A tryptophan on one of the target's strands, with methionines and other aromatic rings for company, gives this site its character. The target is a glyoxalase from a Chloroflexaceae bacterium, and the binder is a nanobody, numbered sequentially along its chain. Nothing here has been assayed: every structure and every effect on binding comes from a model.

Target sequence: MFNRITHTTVVVSDQDEALSFYVDKLGFEKHSDAPMGPKERWVTVNIPGDDLELVLMAPDWYTEDQEVIAYRKQLIGRNSVVVAVDDCRAAYETLRERGVLFAYEPTERDYGIEAVAKDPFGNDIVIIQARALA

Starting nanobody: QVQLVESGGGLVQPGGRLRLSCAASGFDFSSAFLQWYRQSPGTERELVAAIAFFLGLTDYGDSVKGRFTISRDNAKTTVYLEMNSLKPEDTATYYCSAFYDGEQYWGRGTQVTVSS

Computed backbone of the complex, before any changes:
Amino acid sequence: MFNRITHTTVVVSDQDEALSFYVDKLGFEKHSDAPMGPKERWVTVNIPGDDLELVLMAPDWYTEDQEVIAYRKQLIGRNSVVVAVDDCRAAYETLRERGVLFAYEPTERDYGIEAVAKDPFGNDIVIIQARALA
Amino acid sequence: QVQLVESGGGLVQPGGRLRLSCAASGFDFSSAFLQWYRQSPGTERELVAAIAFFLGLTDYGDSVKGRFTISRDNAKTTVYLEMNSLKPEDTATYYCSAFYDGEQYWGRGTQVTVSS
């Protein structure tokens, strides 16, 4: 059966803007940025030390079908990625200083401390400091 | 070490056909994106055809769409370019390329010349 998730997708309207944000603002590593067709760019980023690749996908990836493109454009701003941090309040302050917009500043939850950042397209980046169990 | 070795180039008359092959080794071929590029002297390198490692996704440059077909054989670690209805404008050095694990690799190229 399945071993692990290797890739997950965030639909973006501008791959250069997305790449700059995730790498320069969030501190992800660029894993891939390569032409994969006449209009197709394979753009992926990963958290340093993590193998899971976030695919920053253009809506017209391998299609000219305008209904498919329109559907994919509707996904922009509706993607959600959950990331773990050691210190949510410190991460919040660092990201705020870098100009990252937040839907929610760090808030206490029964599962830990949570903040929600927004990428330039309105997608959620849910930042969770897990509650210590011991 | 990564190797990409093109073959199948040569001299052909307009309207003719050729099949290019690119034998690959030294990486996980079945997980790589594969492309064919071409370049004529004094011009920029042009992406001709591309094939993803999943779902059989392919795309082509406008000047070759309908005439060229890219395919891959993962068991033989080989990518192909079937070229039909060749025109003098298709004369170029054709390069095999692979993108794997964040790195782009290039073959040395094979010459295709379309002339009477």

At the outset, the binder's Phe33, Phe54 and Phe99 all rest against that tryptophan, the target's Trp42. Each mutant is built on the running best and compared with it.

True or false: glycine in place of the binder's Leu57, in CDR2, would boost affinity for the target.

Prediction: true, affinity goes up. Leucine lies against the target's Tyr62, which glycine only grazes. However, the binder's Ala52 now reaches Tyr62, and its Phe53 meets the target's His7 and Trp42. Shedding the side chain may let the loop settle closer. This mutant becomes the running best.

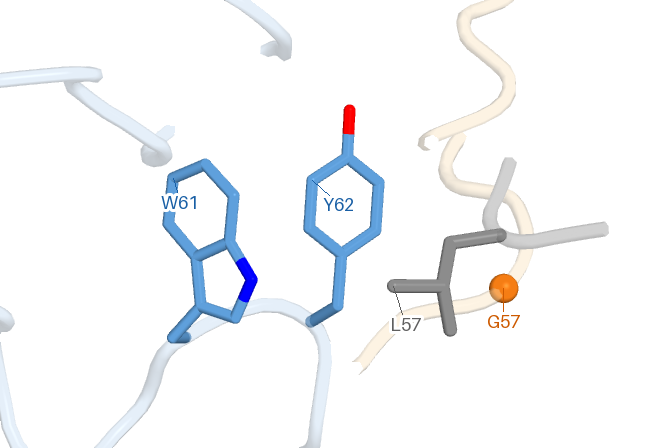
Glycine in place of Leu57 near the target's Trp61 and Tyr62, with the old side chain gray, the new residue orange and target residues blue. Throughout, dashed lines are the polar contacts of just the one model drawn; only those that persist from model to model count as bonds in the text.

Is the mutant with asparagine in place of Asp101, in CDR3, a poorer binder than the running best?

Prediction: no, it is about equivalent. Both side chains hydrogen bond to the target's His31. Asparagine removes a negative charge near the target's Glu53, but that repulsion apparently costs little. Asp101 stays.

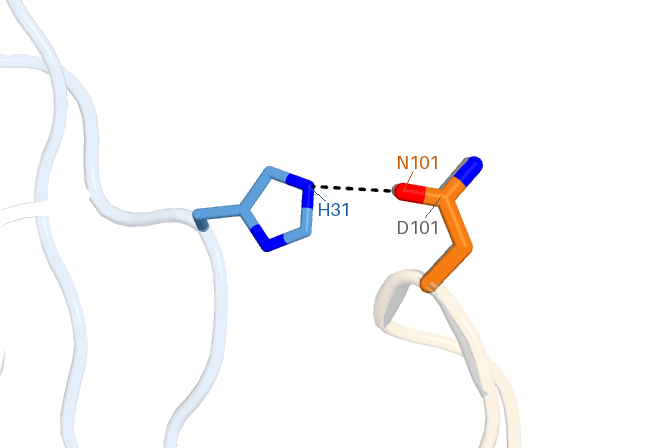
Asparagine in place of Asp101, with the target's His31.

Does glutamate in place of Ala50, in CDR2, sacrifice binding strength?

Prediction: yes, a great deal. Alanine only brushes the target's Met36, Gly37 and Tyr62. Glutamate presses on Met36 and hydrogen bonds to Tyr62 and the Gly37 backbone, while the binder's Asp59 loses the target's Glu40. The new bonds probably cannot repay the cost of stripping water from a charged group.

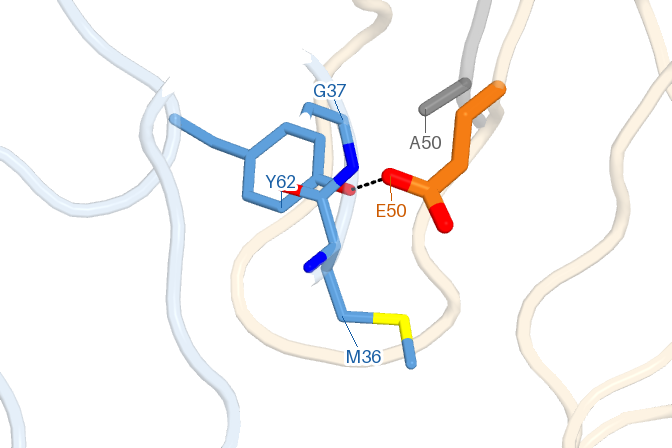
Glutamate in place of Ala50, with the target's Met36, Gly37 and Tyr62.

True or false: valine in place of Ala52, together with tryptophan in place of Gly57, would boost affinity.

Prediction: false, affinity falls sharply. Both original CDR2 residues sit by the target's Tyr62, and the mutant has no reliable docked arrangement from which to read new contacts. Crowding is plausible, though neither mutation can be blamed alone.

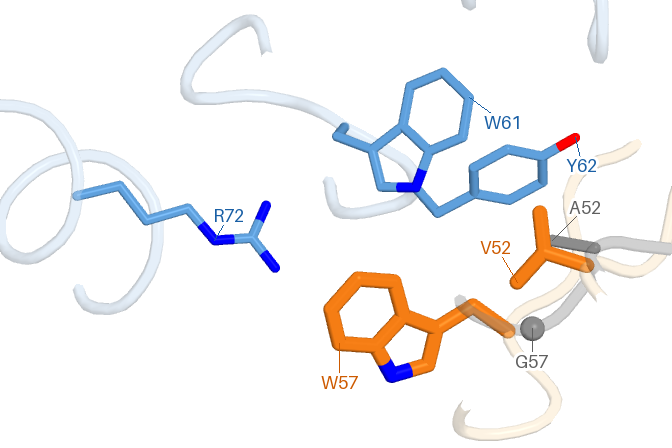
Valine at 52 and tryptophan at 57, with the target's Trp61, Tyr62 and Arg72.

Do glycine in place of Leu55 and lysine in place of Gly57, both in CDR2, make a poorer binder?

Prediction: yes, a much poorer one. Lysine lies along the target's Tyr62, but position 55 gives up its hold on the target's Met57. The binder's Ala52 also leaves Tyr62, and its Phe53 and Phe54 leave the target's His7, suggesting that the whole loop is disturbed.

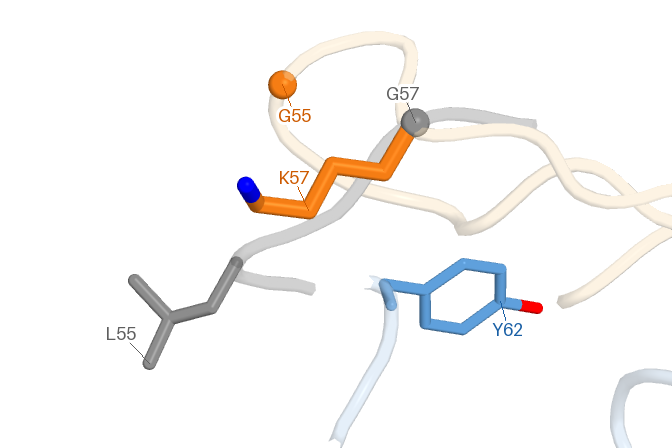
Glycine at 55 and lysine at 57 with the target's Tyr62, the old binder overlaid on the new pose.

Does isoleucine in place of Phe53, in CDR2, sacrifice binding strength?

Prediction: yes, strength is sacrificed. The phenyl ring touches the target's His7 and Trp42, whereas isoleucine finds no lasting partner. The binder's Asp101 also loses its hydrogen bond to the target's His31. Being hydrophobic seems insufficient here; the ring's reach and flat face probably matter.

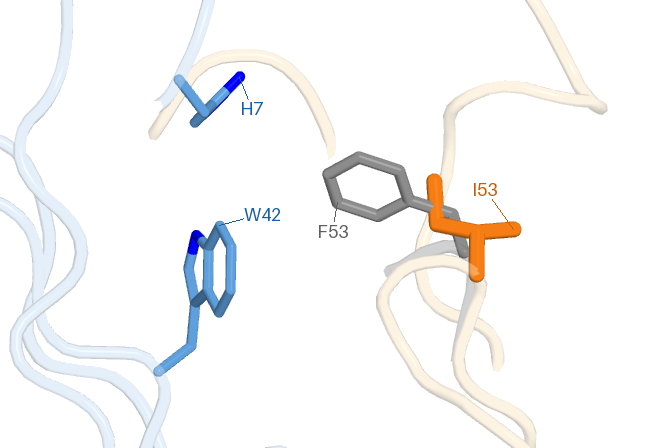
Isoleucine in place of Phe53, with the target's His7 and Trp42.

True or false: phenylalanine in place of both Leu55 and, in CDR3, Gly102 would boost affinity.

Prediction: false, affinity drops steeply. Phe55 keeps leucine's contact with the target's Met57. Phe102 leans on the target's His31, which glycine only skims, and the binder's Asp101 loses its hydrogen bond to that histidine. The ring may displace that bond, but either mutation could contribute to the drop.

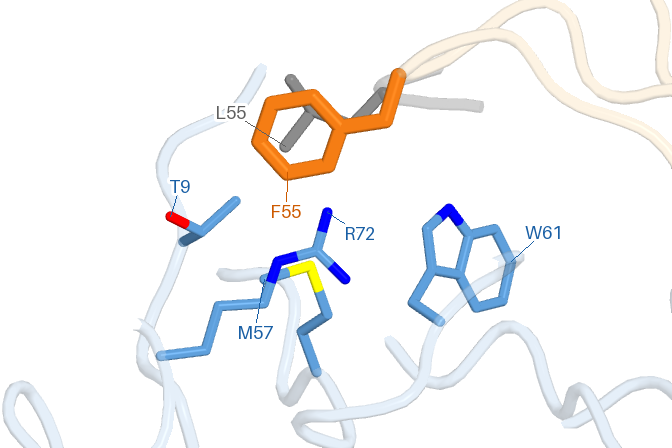
Phenylalanine in place of Leu55, with the target's Thr9, Met57, Trp61 and Arg72.

Is the mutant with histidine in place of Phe33, in CDR1, a poorer binder?

Prediction: no, it is a better one. Both rings nestle among the target's Met36, Trp42 and Trp61, and the binder's Ala50 now also settles against the target's Tyr62. A smaller, more polar ring may allow a closer fit, though the contacts say little about why. This mutant is the new running best.

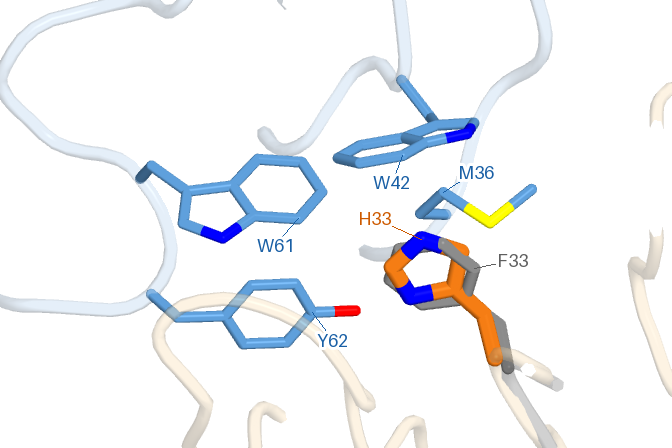
Histidine in place of Phe33, with the target's Met36, Trp42, Trp61 and Tyr62.

Do arginine in place of Gly56, in CDR2, and valine in place of Gly102 sacrifice binding strength?

Prediction: yes, binding weakens. Gly56 grazes the target's Tyr62, while arginine holds on to nothing. Valine gains contact with the target's His31. Elsewhere, the binder's Leu55 reaches the target's Trp61, its Asp59 forms a salt bridge with the target's Lys39, and its Asp101 gains a backbone hydrogen bond to the target's Ser32. These gains leave the decline unexplained; perhaps the loops need glycine's freedom to bend.

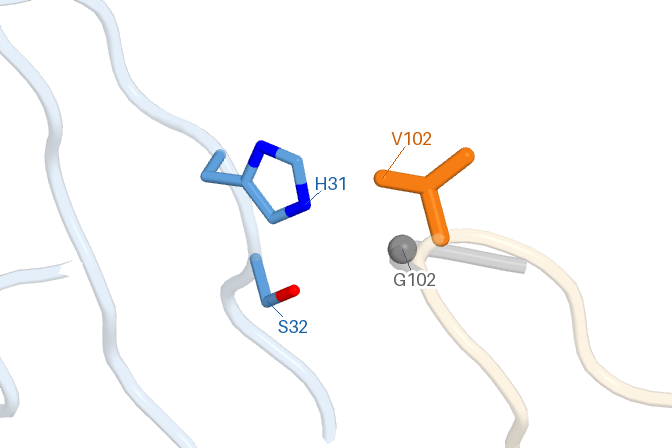
Valine in place of Gly102, with the target's His31 and Ser32.

True or false: phenylalanine in place of His33, with glycine in place of Leu55, would boost affinity.

Prediction: false, affinity goes down. Position 33 keeps its partners, but the binder's Ala50 slips off the target's Tyr62, undoing the earlier gain. As in the previous Gly55 mutant, the target's Met57 is released and its His7 loses both CDR2 phenylalanines. That repetition suggests Leu55 helps position its neighbors.

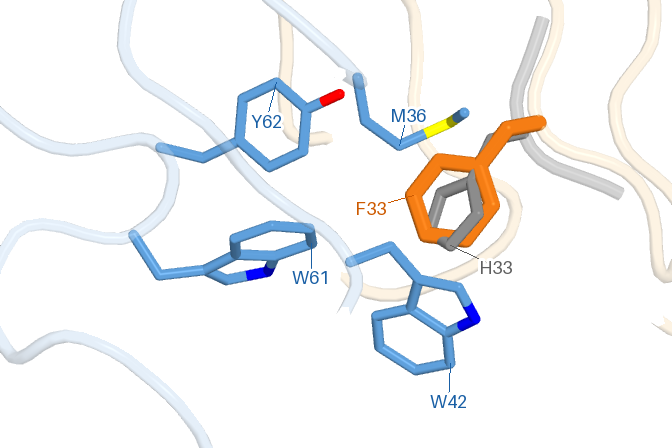
Phenylalanine in place of His33, with the target's Met36, Trp42, Trp61 and Tyr62.

Do isoleucine in place of Leu55 and valine in place of Gly57 make a poorer binder?

Prediction: yes, far poorer. The original residues sit by the target's Met57 and Tyr62 respectively, but the mutant cannot be placed on the target with confidence. Both new side chains branch next to the backbone, which may strain the CDR2 turn.

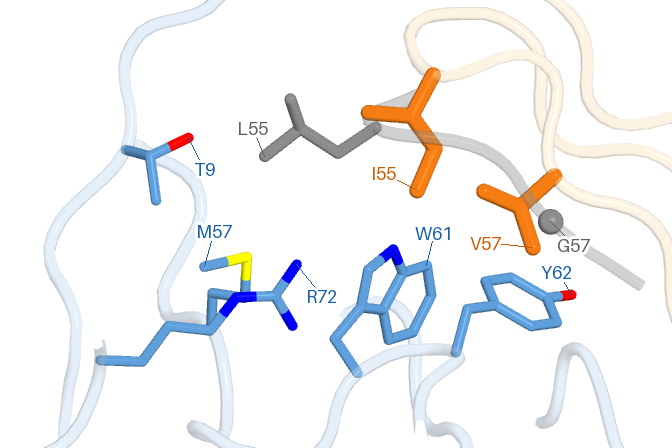
Isoleucine at 55 and valine at 57, with the target's Thr9, Met57, Trp61, Tyr62 and Arg72.

Do leucine in place of Ser31, in CDR1, and proline in place of Ala52 sacrifice binding strength?

Prediction: no, strength improves. Serine has no stable partner, and leucine just reaches the target's Arg4 and Thr6. Proline keeps alanine's contact with the target's Tyr62 and adds Trp61, although the binder's Phe54 leaves the target's His7. Proline stacks well on aromatic rings and may stiffen the loop, but the credit belongs to the pair. Both mutations join the running best.

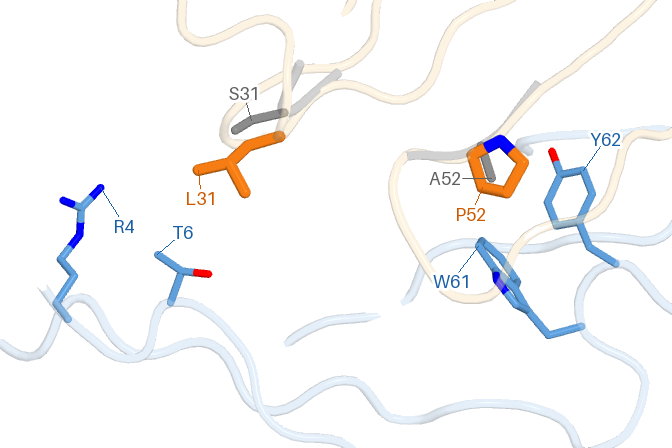
Leucine at 31 and proline at 52, with the target's Arg4, Thr6, Trp61 and Tyr62.

True or false: glutamate in place of Leu31, with phenylalanine in place of His33, would boost affinity.

Prediction: false, affinity falls a long way. Glutamate loses leucine's light touch on the target's Arg4 and Thr6, forming no lasting pair with the arginine. Phe33 keeps histidine's partners, but the binder's Pro52 loses the target's Trp61. A salt bridge from the binder's Asp59 to the target's Lys39 evidently does not compensate.

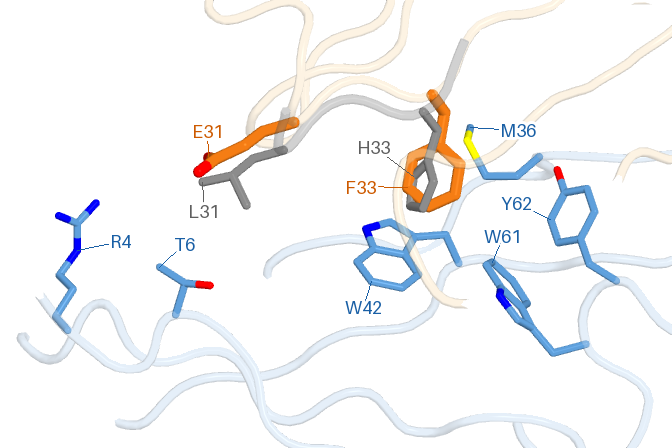
Glutamate at 31 and phenylalanine at 33, with the target's Arg4, Thr6, Met36, Trp42, Trp61 and Tyr62.

Do phenylalanine in place of His33 and aspartate in place of Gly56 make a poorer binder?

Prediction: yes, by a wide margin. Position 33 keeps its contacts, aspartate skims the target's Tyr62 as glycine does, and the binder's Asp59 again pairs with the target's Lys39. The contacts do not explain the loss, though histidine has already proved preferable at 33 in the model.

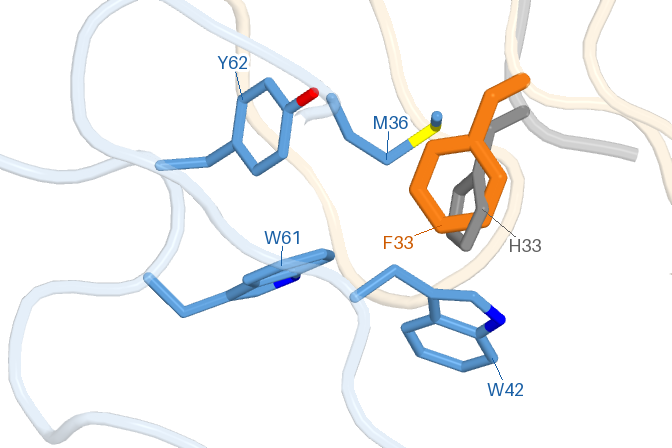
Phenylalanine in place of His33, with the target's Met36, Trp42, Trp61 and Tyr62.

Does arginine in place of Thr58, in CDR2, sacrifice binding strength?

Prediction: yes, strength is lost. Either residue makes only glancing contact with the target's Tyr62, but the binder's Phe54 loses a backbone hydrogen bond to the target's Trp61. Threonine may help maintain the loop's shape.

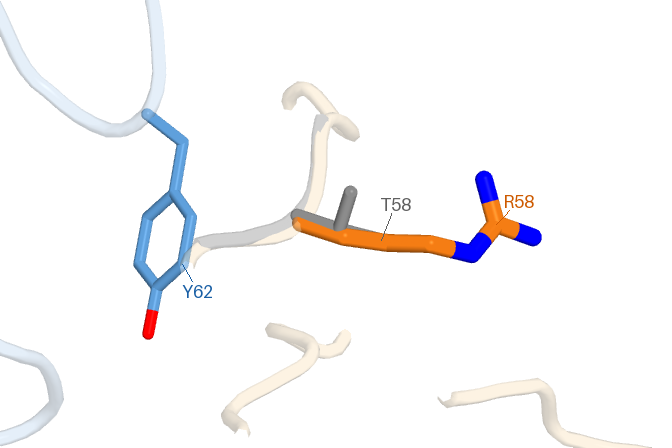
Arginine in place of Thr58, with the target's Tyr62.

The best design overall carries Leu31, His33, Pro52 and Gly57. It is predicted to bind far better than the starting nanobody, with a confidently modelled interface.

Final nanobody: QVQLVESGGGLVQPGGRLRLSCAASGFDFSLAHLQWYRQSPGTERELVAAIPFFLGGTDYGDSVKGRFTISRDNAKTTVYLEMNSLKPEDTATYYCSAFYDGEQYWGRGTQVTVSS

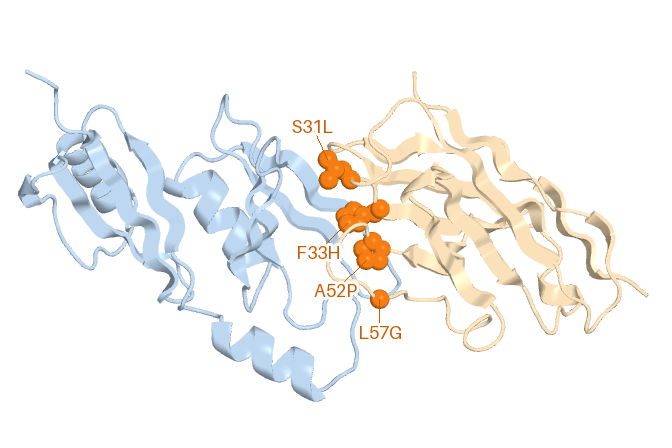
The final complex, with the target pale blue, the binder pale orange and the side chains that differ from the start as orange spheres.

So what does this target want? The predictions favor rings around its Trp42: the binder's His33, Phe53, Phe54 and Phe99, with histidine preferred to phenylalanine at 33 and phenylalanine to isoleucine at 53. Against the target's Trp61 and Tyr62 they favor a compact CDR2, with alanine at 50, proline at 52 (tested alongside Leu31) and glycine at 57. They also favor keeping the binder's Leu55 on the target's Met57, threonine at 58, and aspartate or asparagine at 101 to hydrogen bond with the target's His31.

They argue against glutamate at 50 and, on the less direct evidence of paired mutations, against replacing the glycines at 56 and 102. Extra contacts, even salt bridges, are no guarantee of better predicted binding; the fit of the whole loop appears to count for more.